A helical minibinder against a putative restriction endonuclease domain

A binder at this site had to cover hydrophobic side chains that lay among acidic, basic and hydroxyl groups, spread over strands, loops and a helix. Covering nonpolar surface is generally favorable, but it also strips water from the polar groups nearby. The target was a putative restriction endonuclease domain-containing protein.

Target sequence: MLENIATSSGVSPLPSVESEDETAMPSLNHSYICLQILKQLISNETIEPLPELTLDIANGLTPGISIFPKAKIQSNPFRDILRFQERPILAIEVVSSSQIIQEMLQKATQLVNEGVKVVWTVEPYSRTVFVTTQNGETLFHEELIENEGIQVDFSKFFPKKIN

Starting minibinder, 64 residues: MTPAERALLRELTAELRQVIDDPEEAEAMGRVAIGWFQTKNPGGDFSDEAMEYVREFVAEKKAQ

Predicted complex (target, then binder):
């Protein structure tokens, strides 16, 4: 009998769908920017940049890109890990139109407090990047950023297209 | 946003328009500045700090 109460209220795979957070899906611009960042990172053979990896932090925080030393990452399709327990060296968040800067900076501080060394919070429309560490945050605009031997040139954030 | 924050955003955006041609991009930068200084000074008046930052940003961009 006690199972029925838990089953009817706790076993449902989905919480209430009234939450606006469940409809926050990546837009074309968000996905494109994530791709441009990844394209610069993949030539660095010492790291593994992983998009959309769920970390075992809070409710399963999922940075847009989590970057680890390459030796810490081995994929096994027969033994999956749903909430990764290692902390990335660097987490990169790309702000979507549905998110506000203050909330994203609070998230960045939370990630640092949980053991992530550096968080980059990328605002693509203004072309700015906040760098958050345990010492606070610094704002950069359209320039090359390097932390922990990992670099991305944000001056190439929206490359010129020839028509 | 409060009425004071909206007024600040308009002032920041107008200043940023000196170096940012796209009005929506200038407003986005203004919102970034507001969000940052809200984080630094929760519940306080940060308008002078935000304007000082944006004026320095504009001056730097004009010098490039």
């Amino acid at each position: 009998m006690l199972e029925n109460i838990a089953t009817s209220s706790g076993v449902s795979p989905l919480p209430s769908v009234e939450s606006e957070d469940e409809t926050a899906m990546p837009s074309l611009n968000h996905s494109y920017i994530c791709l441009q960042i990844l394209k610069q990172l993949i030539s660095n053979e010492t790291i593994e940049p992983l998009p959309e990896l769920t970390l075992d932090i809070a409710n399963g925080l999922t940075p847009g890109i989590s970057i680890f030393p390459k030796a810490k990452i081995q994929s096994n399709p027969f033994r999956d890990i749903l909430r990764f327990q290692e902390r990335p060296i660097l987490a990169i968040e790309v702000v979507s139109s549905s998110q506000i800067i203050q909330e994203m900076l609070q998230k960045a501080t939370q990630l640092v407090n949980e053991g992530v060394k550096v968080v980059w919070t990328v605002e693509p429309y203004s072309r700015t990047v906040f760098v958050t560490t345990q010492n606070g945050e610094t704002l950069f605009h359209e320039e090359l950023i390097e932390n922990e031997g990992i670099q991305v040139d944000f001056s190439k954030f929206f490359p010129k297209k020839i028509n | 946003m409060t009425p004071a924050e909206r007024a600040l955003l308009r002032e920041l955006t107008a200043e940023l328009r000196q170096v940012i041609d796209d009005p929506e991009e200038a407003e986005a930068m203004g919102r970034v500045a507001i969000g940052w200084f809200q984080t630094k000074n929760p519940g306080g008046d940060f308008s002078d700090e935000a304007m000082e930052y944006v004026r320095e940003f504009v001056a730097e961009k004009k010098a490039q």

All structures and binding effects described here came from computation, and none was observed in an experiment. Each design made a single swap in the current lead, meaning the best binder up to that point. Residues numbered above 100 belong to the target, and the rest to the binder.

Relative to the starting binder, tryptophan 36 to tyrosine was predicted to weaken the association greatly. Trp36, on the binder's second helix, had rested against the target's Phe130, Glu137 and Leu139, and with tyrosine the binder could not be placed reliably. A single ring was probably too small to span the patch that the indole covered.

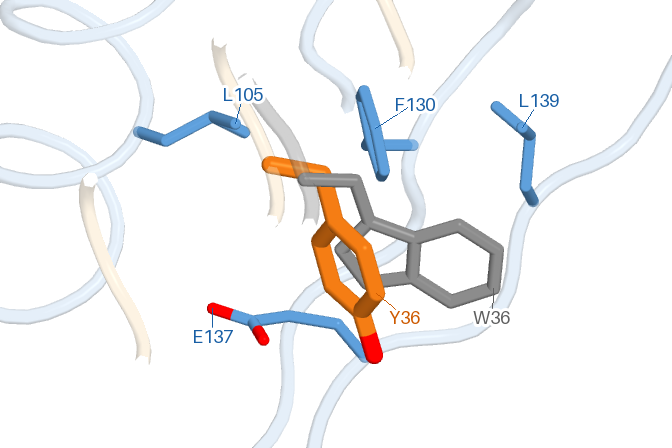
Tryptophan 36 to tyrosine, with the old side chain in gray, the new one in orange, and target Leu105, Phe130, Glu137 and Leu139 in blue. Dashes in these pictures mark polar contacts in a single prediction; the text follows the consensus of the predictions, so the two can differ.

With glycine 35 swapped to threonine, recognition of the target was expected to deteriorate. Gly35, on the same helix, had only grazed Ile101 and Gln102, whereas threonine settled against both. Ile20, Met29 and Trp36 also gained contacts, but Lys61 lost its hydrogen bond to His141. The branched side chain may have shifted how the helix sat, at a cost the extra packing did not repay.

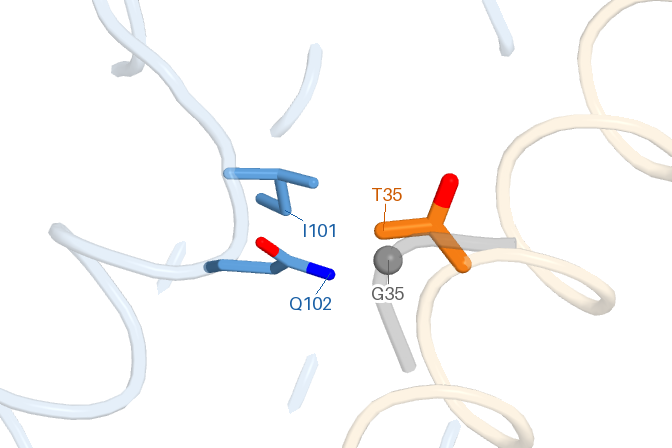
Glycine 35 to threonine, beside target Ile101 and Gln102.

Alanine 28 to serine came out of the calculation as a probable wash. Serine kept this second-helix position against Tyr125 and Ser126 in a target loop, and added hydrogen bonds to Glu123 and the Ser126 backbone. A hydroxyl gives up water to form such bonds, and here the exchange presumably broke even.

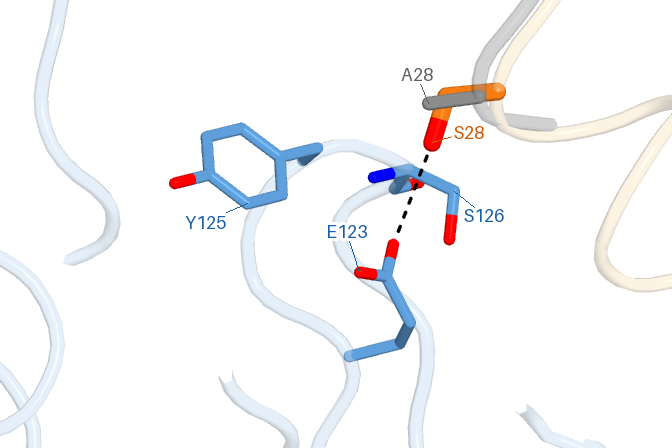
Alanine 28 to serine, with target Glu123, Tyr125 and Ser126.

When phenylalanine 57 was changed to methionine, the modelled hold on the target weakened. The ring had reached from the binder's third helix to lie against His141, while methionine found no lasting partner. A flexible chain was apparently a poor substitute for a flat, rigid surface beside the imidazole.

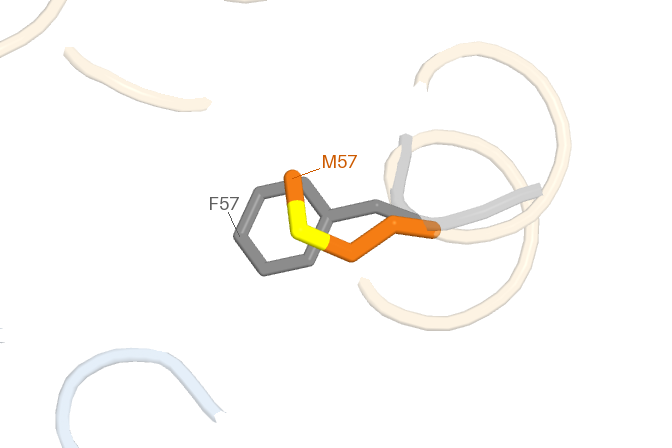
Phenylalanine 57 to methionine, with the old binder laid onto the new pose and no target residue near enough to draw.

The glutamate 25 to aspartate design was dropped, with far worse predicted binding. Glu25, early in the second helix, had lain along Arg127 and formed a salt bridge with it, but aspartate yielded no trustworthy arrangement of the complex. Since the charge was unchanged, the missing methylene probably mattered by leaving less hydrocarbon for packing and holding the carboxylate in a less suitable place.

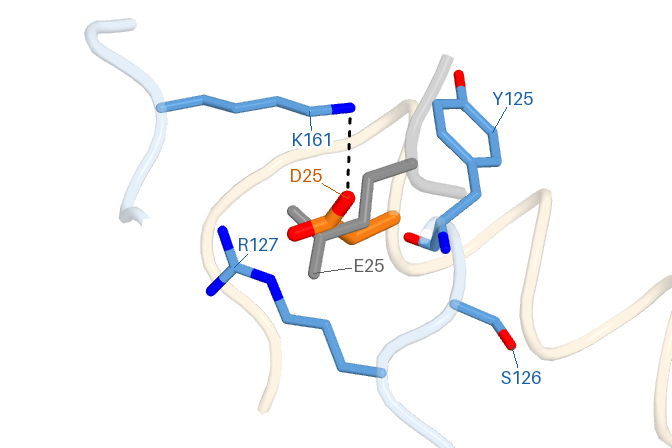
Glutamate 25 to aspartate, with target Tyr125, Ser126, Arg127 and Lys161.

Computed binding after the swap of glutamine 38 to threonine was essentially preserved. Both side chains, farther along the second helix, merely brushed Gln102, so there seemed to be little to gain or lose. The starting binder remained the current lead.

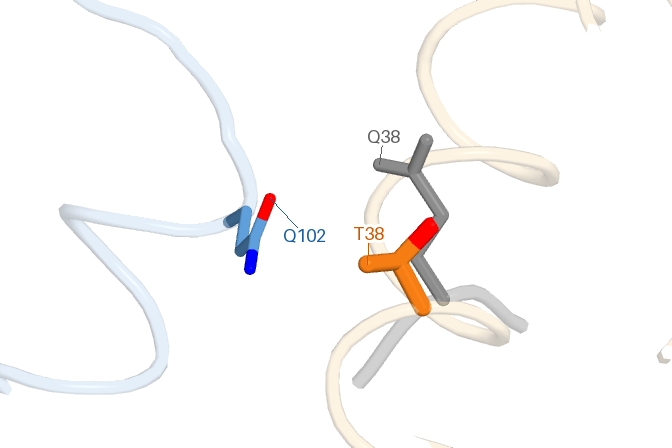
Glutamine 38 to threonine, near target Gln102.

Compared with the current lead, phenylalanine 57 to threonine weakened the predicted association. The contact with His141 disappeared, as it had with methionine. Neither a long flexible side chain nor a short polar one had replaced the ring, which suggested that its shape and reach were useful there.

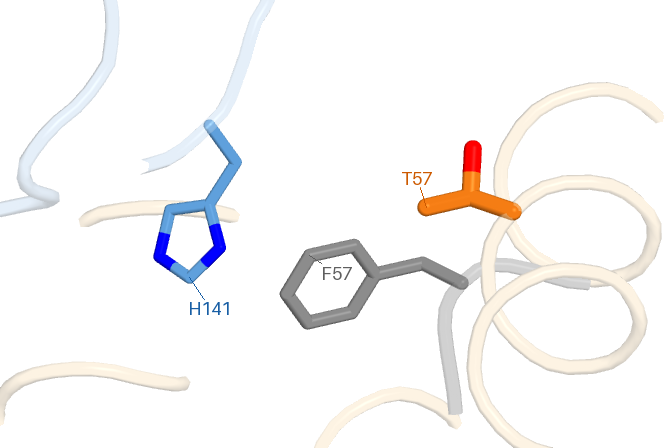
Phenylalanine 57 to threonine, with target His141.

Once methionine 29 was swapped to glutamine, modelled recognition deteriorated. Met29, on the second helix, had nestled against Ser126 and Thr128. Glutamine kept the first contact and hydrogen bonded to Thr128, which Val32 now touched as well, but Lys61 came away from His141 altogether. The position seemed to suit a nonpolar side chain better than an amide, even an amide with a partner.

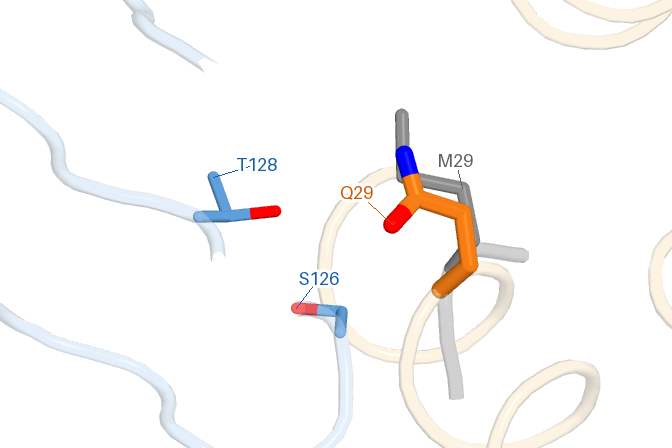
Methionine 29 to glutamine, against target Ser126 and Thr128.

For aspartate 22 to tyrosine, the forecast was no real change. Asp22 sat in a binder loop without any persistent target contact, and tyrosine only skimmed Lys160. Such a glancing encounter probably buried too little of the ring to matter.

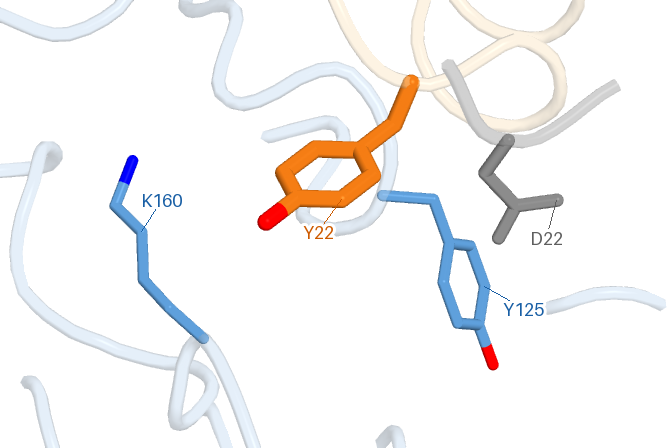
Aspartate 22 to tyrosine, with target Tyr125 and Lys160.

When tryptophan 36 was changed to methionine, the predicted interaction weakened sharply. The packing across Phe130, Glu137 and Leu139 gave way to a complex with no dependable geometry. Taken with the tyrosine result, this implied that being hydrophobic or aromatic was not enough without the breadth of the indole.

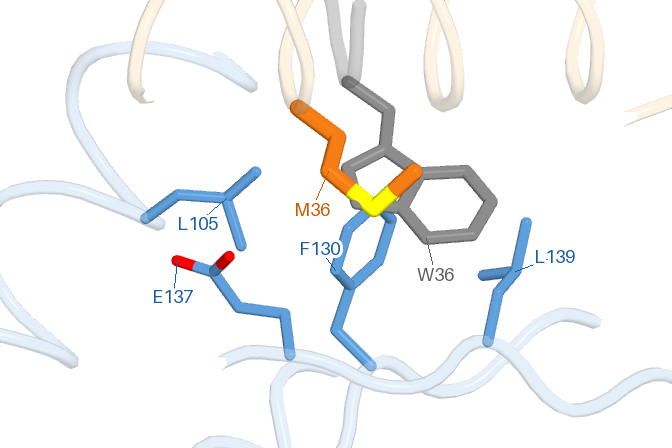
Tryptophan 36 to methionine, with target Leu105, Phe130, Glu137 and Leu139.

The glutamate 24 to isoleucine design was a keeper, predicted to bind better, and it became the current lead. Neither residue, near the start of the second helix, held a steady contact with the target. The only addition was a distant hydrogen bond from the Gln38 backbone to Gln102, so the local contacts did not explain the gain.

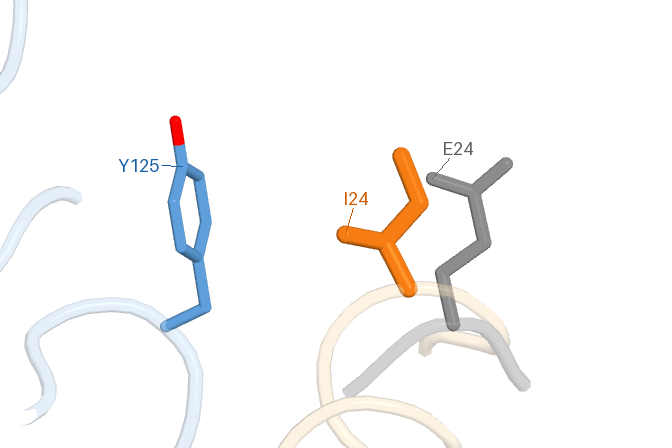
Glutamate 24 to isoleucine, near target Tyr125.

Against that new lead, glutamate 25 to isoleucine strengthened the computed association and was carried forward with Ile24. Glutamate had made its salt bridge to Arg127 while sitting close to the similarly charged Glu142. Isoleucine instead fitted against Ser126 and Arg127, and better packing with less repulsion plausibly outweighed the lost ion pair. Elsewhere, Ile20 reached His141, and Met29 traded Ser126 for Leu139 and His141. Val32 left Leu139, and the Gln38 backbone bond was lost.

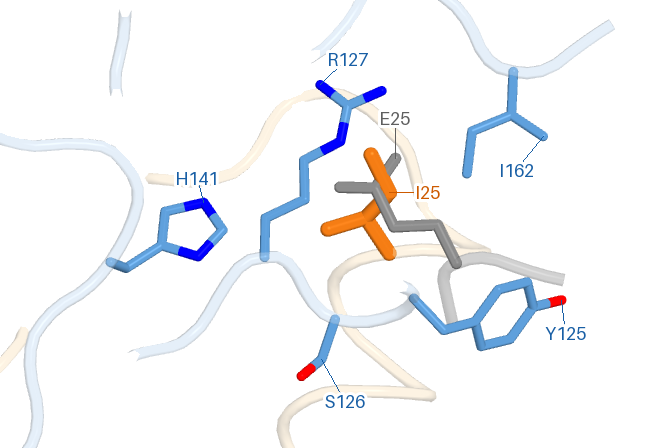
Glutamate 25 to isoleucine, with target Tyr125, Ser126, Arg127, His141 and Ile162.

With tyrosine 53 swapped to asparagine, recognition was predicted to deteriorate severely. From the third helix, Tyr53 had both leaned on Leu139 and hydrogen bonded to its backbone. Asparagine did neither, probably because it was too short. Met29 also lost Thr128, and a new hydrogen bond between Gln64 and Glu143 did not rescue the design.

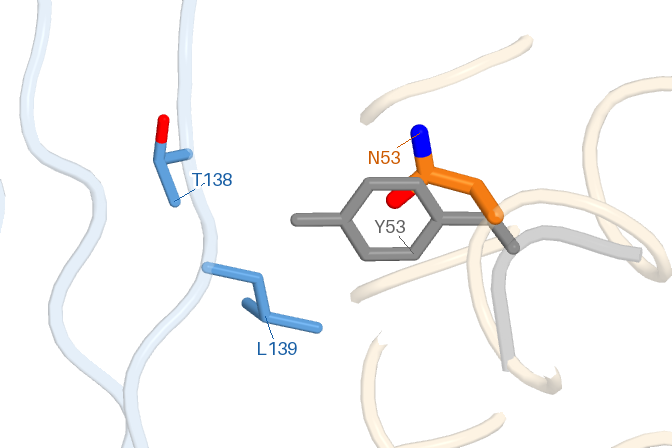
Tyrosine 53 to asparagine, beside target Thr138 and Leu139.

Glutamine 38 to asparagine was, by prediction, roughly neutral. In the current lead Gln38 formed a hydrogen bond to Gln102, and the shorter amide fell out of regular contact. That bond was apparently worth little, perhaps because water could satisfy both partners about as well.

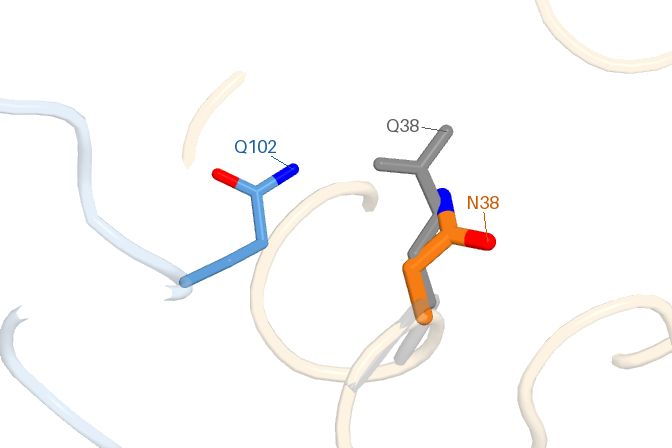
Glutamine 38 to asparagine, with target Gln102.

When isoleucine 24 was changed to glutamine, modelled binding persisted almost unchanged, and Ile24 stayed. Each residue made only a fleeting contact with Tyr125. Because a neutral polar side chain served as well as a hydrophobic one, the earlier gain here may have come from removing glutamate's negative charge.

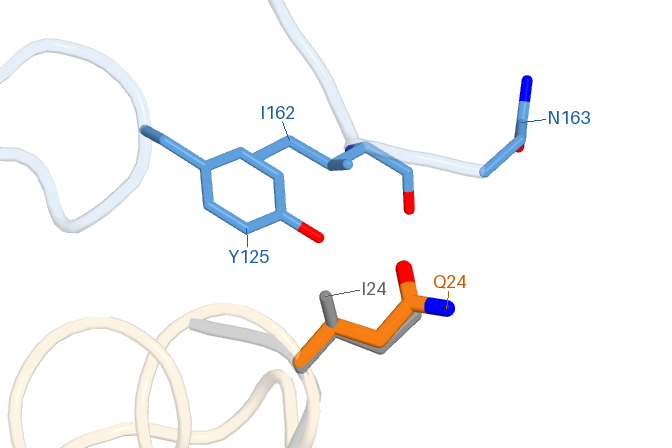
Isoleucine 24 to glutamine, with target Tyr125, Ile162 and Asn163.

The tryptophan 36 to valine design was discarded, as it was expected to bind far worse. By now the indole lay against Leu105, Phe130, Glu137 and Leu139 and donated a hydrogen bond to Glu137. Valine offered neither comparable surface nor a side-chain donor, and once again no convincing bound arrangement emerged.

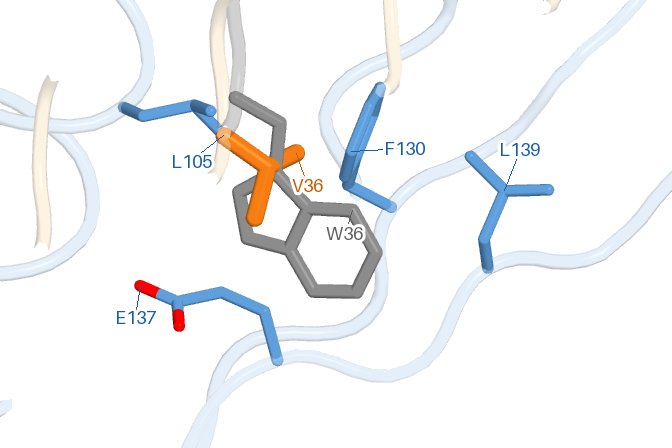
Tryptophan 36 to valine, with target Leu105, Phe130, Glu137 and Leu139.

Predicted binding with the swap of alanine 28 to arginine was improved, and Arg28 joined the two isoleucines in the current lead. It retained alanine's contacts with Tyr125 and Ser126 and added a hydrogen bond to the Tyr125 backbone. Serine's extra bonds had brought no benefit, so the advantage may have lain in arginine's length, which could let it lie along the loop while keeping its charged tip partly in water.

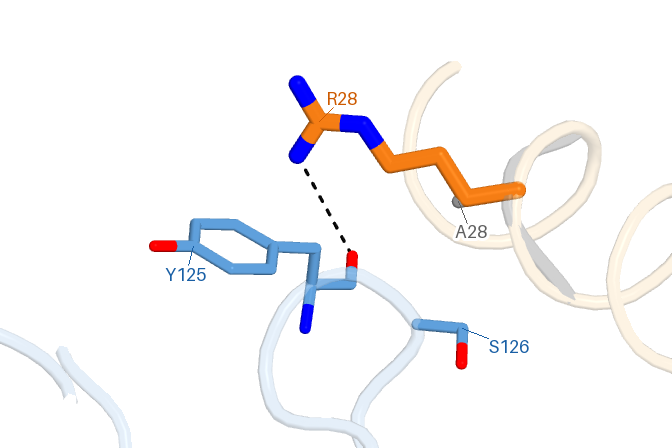
Alanine 28 to arginine, against target Tyr125 and Ser126.

Relative to the current lead, returning isoleucine 25 to glutamate greatly weakened the modelled association. The Arg127 salt bridge reappeared in place of isoleucine's packing. Arg28 lost its bond to the Tyr125 backbone, Ile20 left His141, and Met29 shifted from Leu139 to Ser126. Regained contacts of Val32 with Ile101 and Lys61 with His141 did not compensate. Ile25 therefore seemed to help seat its neighbors as well as supplying contacts of its own.

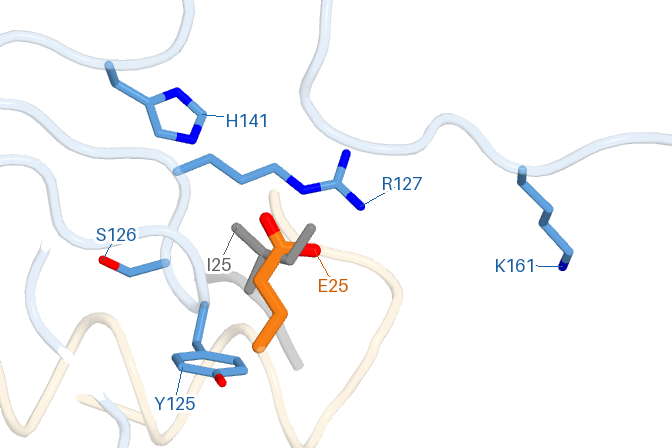
Isoleucine 25 to glutamate, with target Tyr125, Ser126, Arg127, His141 and Lys161.

The best design overall combined glutamate 24 to isoleucine, glutamate 25 to isoleucine and alanine 28 to arginine. It was predicted to bind far better than the starting binder, with a confidently modelled interface.

Final sequence: MTPAERALLRELTAELRQVIDDPIIAERMGRVAIGWFQTKNPGGDFSDEAMEYVREFVAEKKAQ

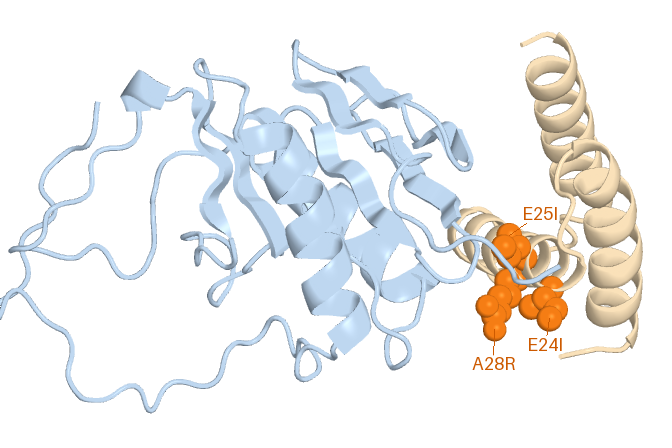
The whole final complex, with the target in pale blue, the binder in pale orange, and the side chains that differ from the start as orange spheres.

The predictions favored a binder that laid aromatic side chains over the target's strands. They called for tryptophan at position 36, covering Leu105, Phe130 and Leu139 and bonding to Glu137, for tyrosine at 53, engaging Leu139 and its backbone, and for phenylalanine at 57, against Leu139 and His141. Toward the target's Tyr125 loop they preferred nonpolar isoleucine at 25, arginine at 28 reaching the backbone, methionine at 29, and an uncharged residue over glutamate at 24. Positions 22 and 38 tolerated the swaps tried. Ile20, Val32, Thr39, Lys61 and Gln64 also contacted the target, but were never varied.

The changes to avoid, on these predictions, were shrinking or removing the aromatic rings, putting an acid at 25 or an amide at 29, and replacing Gly35 with threonine. An added hydrogen bond or salt bridge was by itself a poor guide to improvement, and the models generally favored close nonpolar packing, with polar bonds made by side chains that also fitted the surface.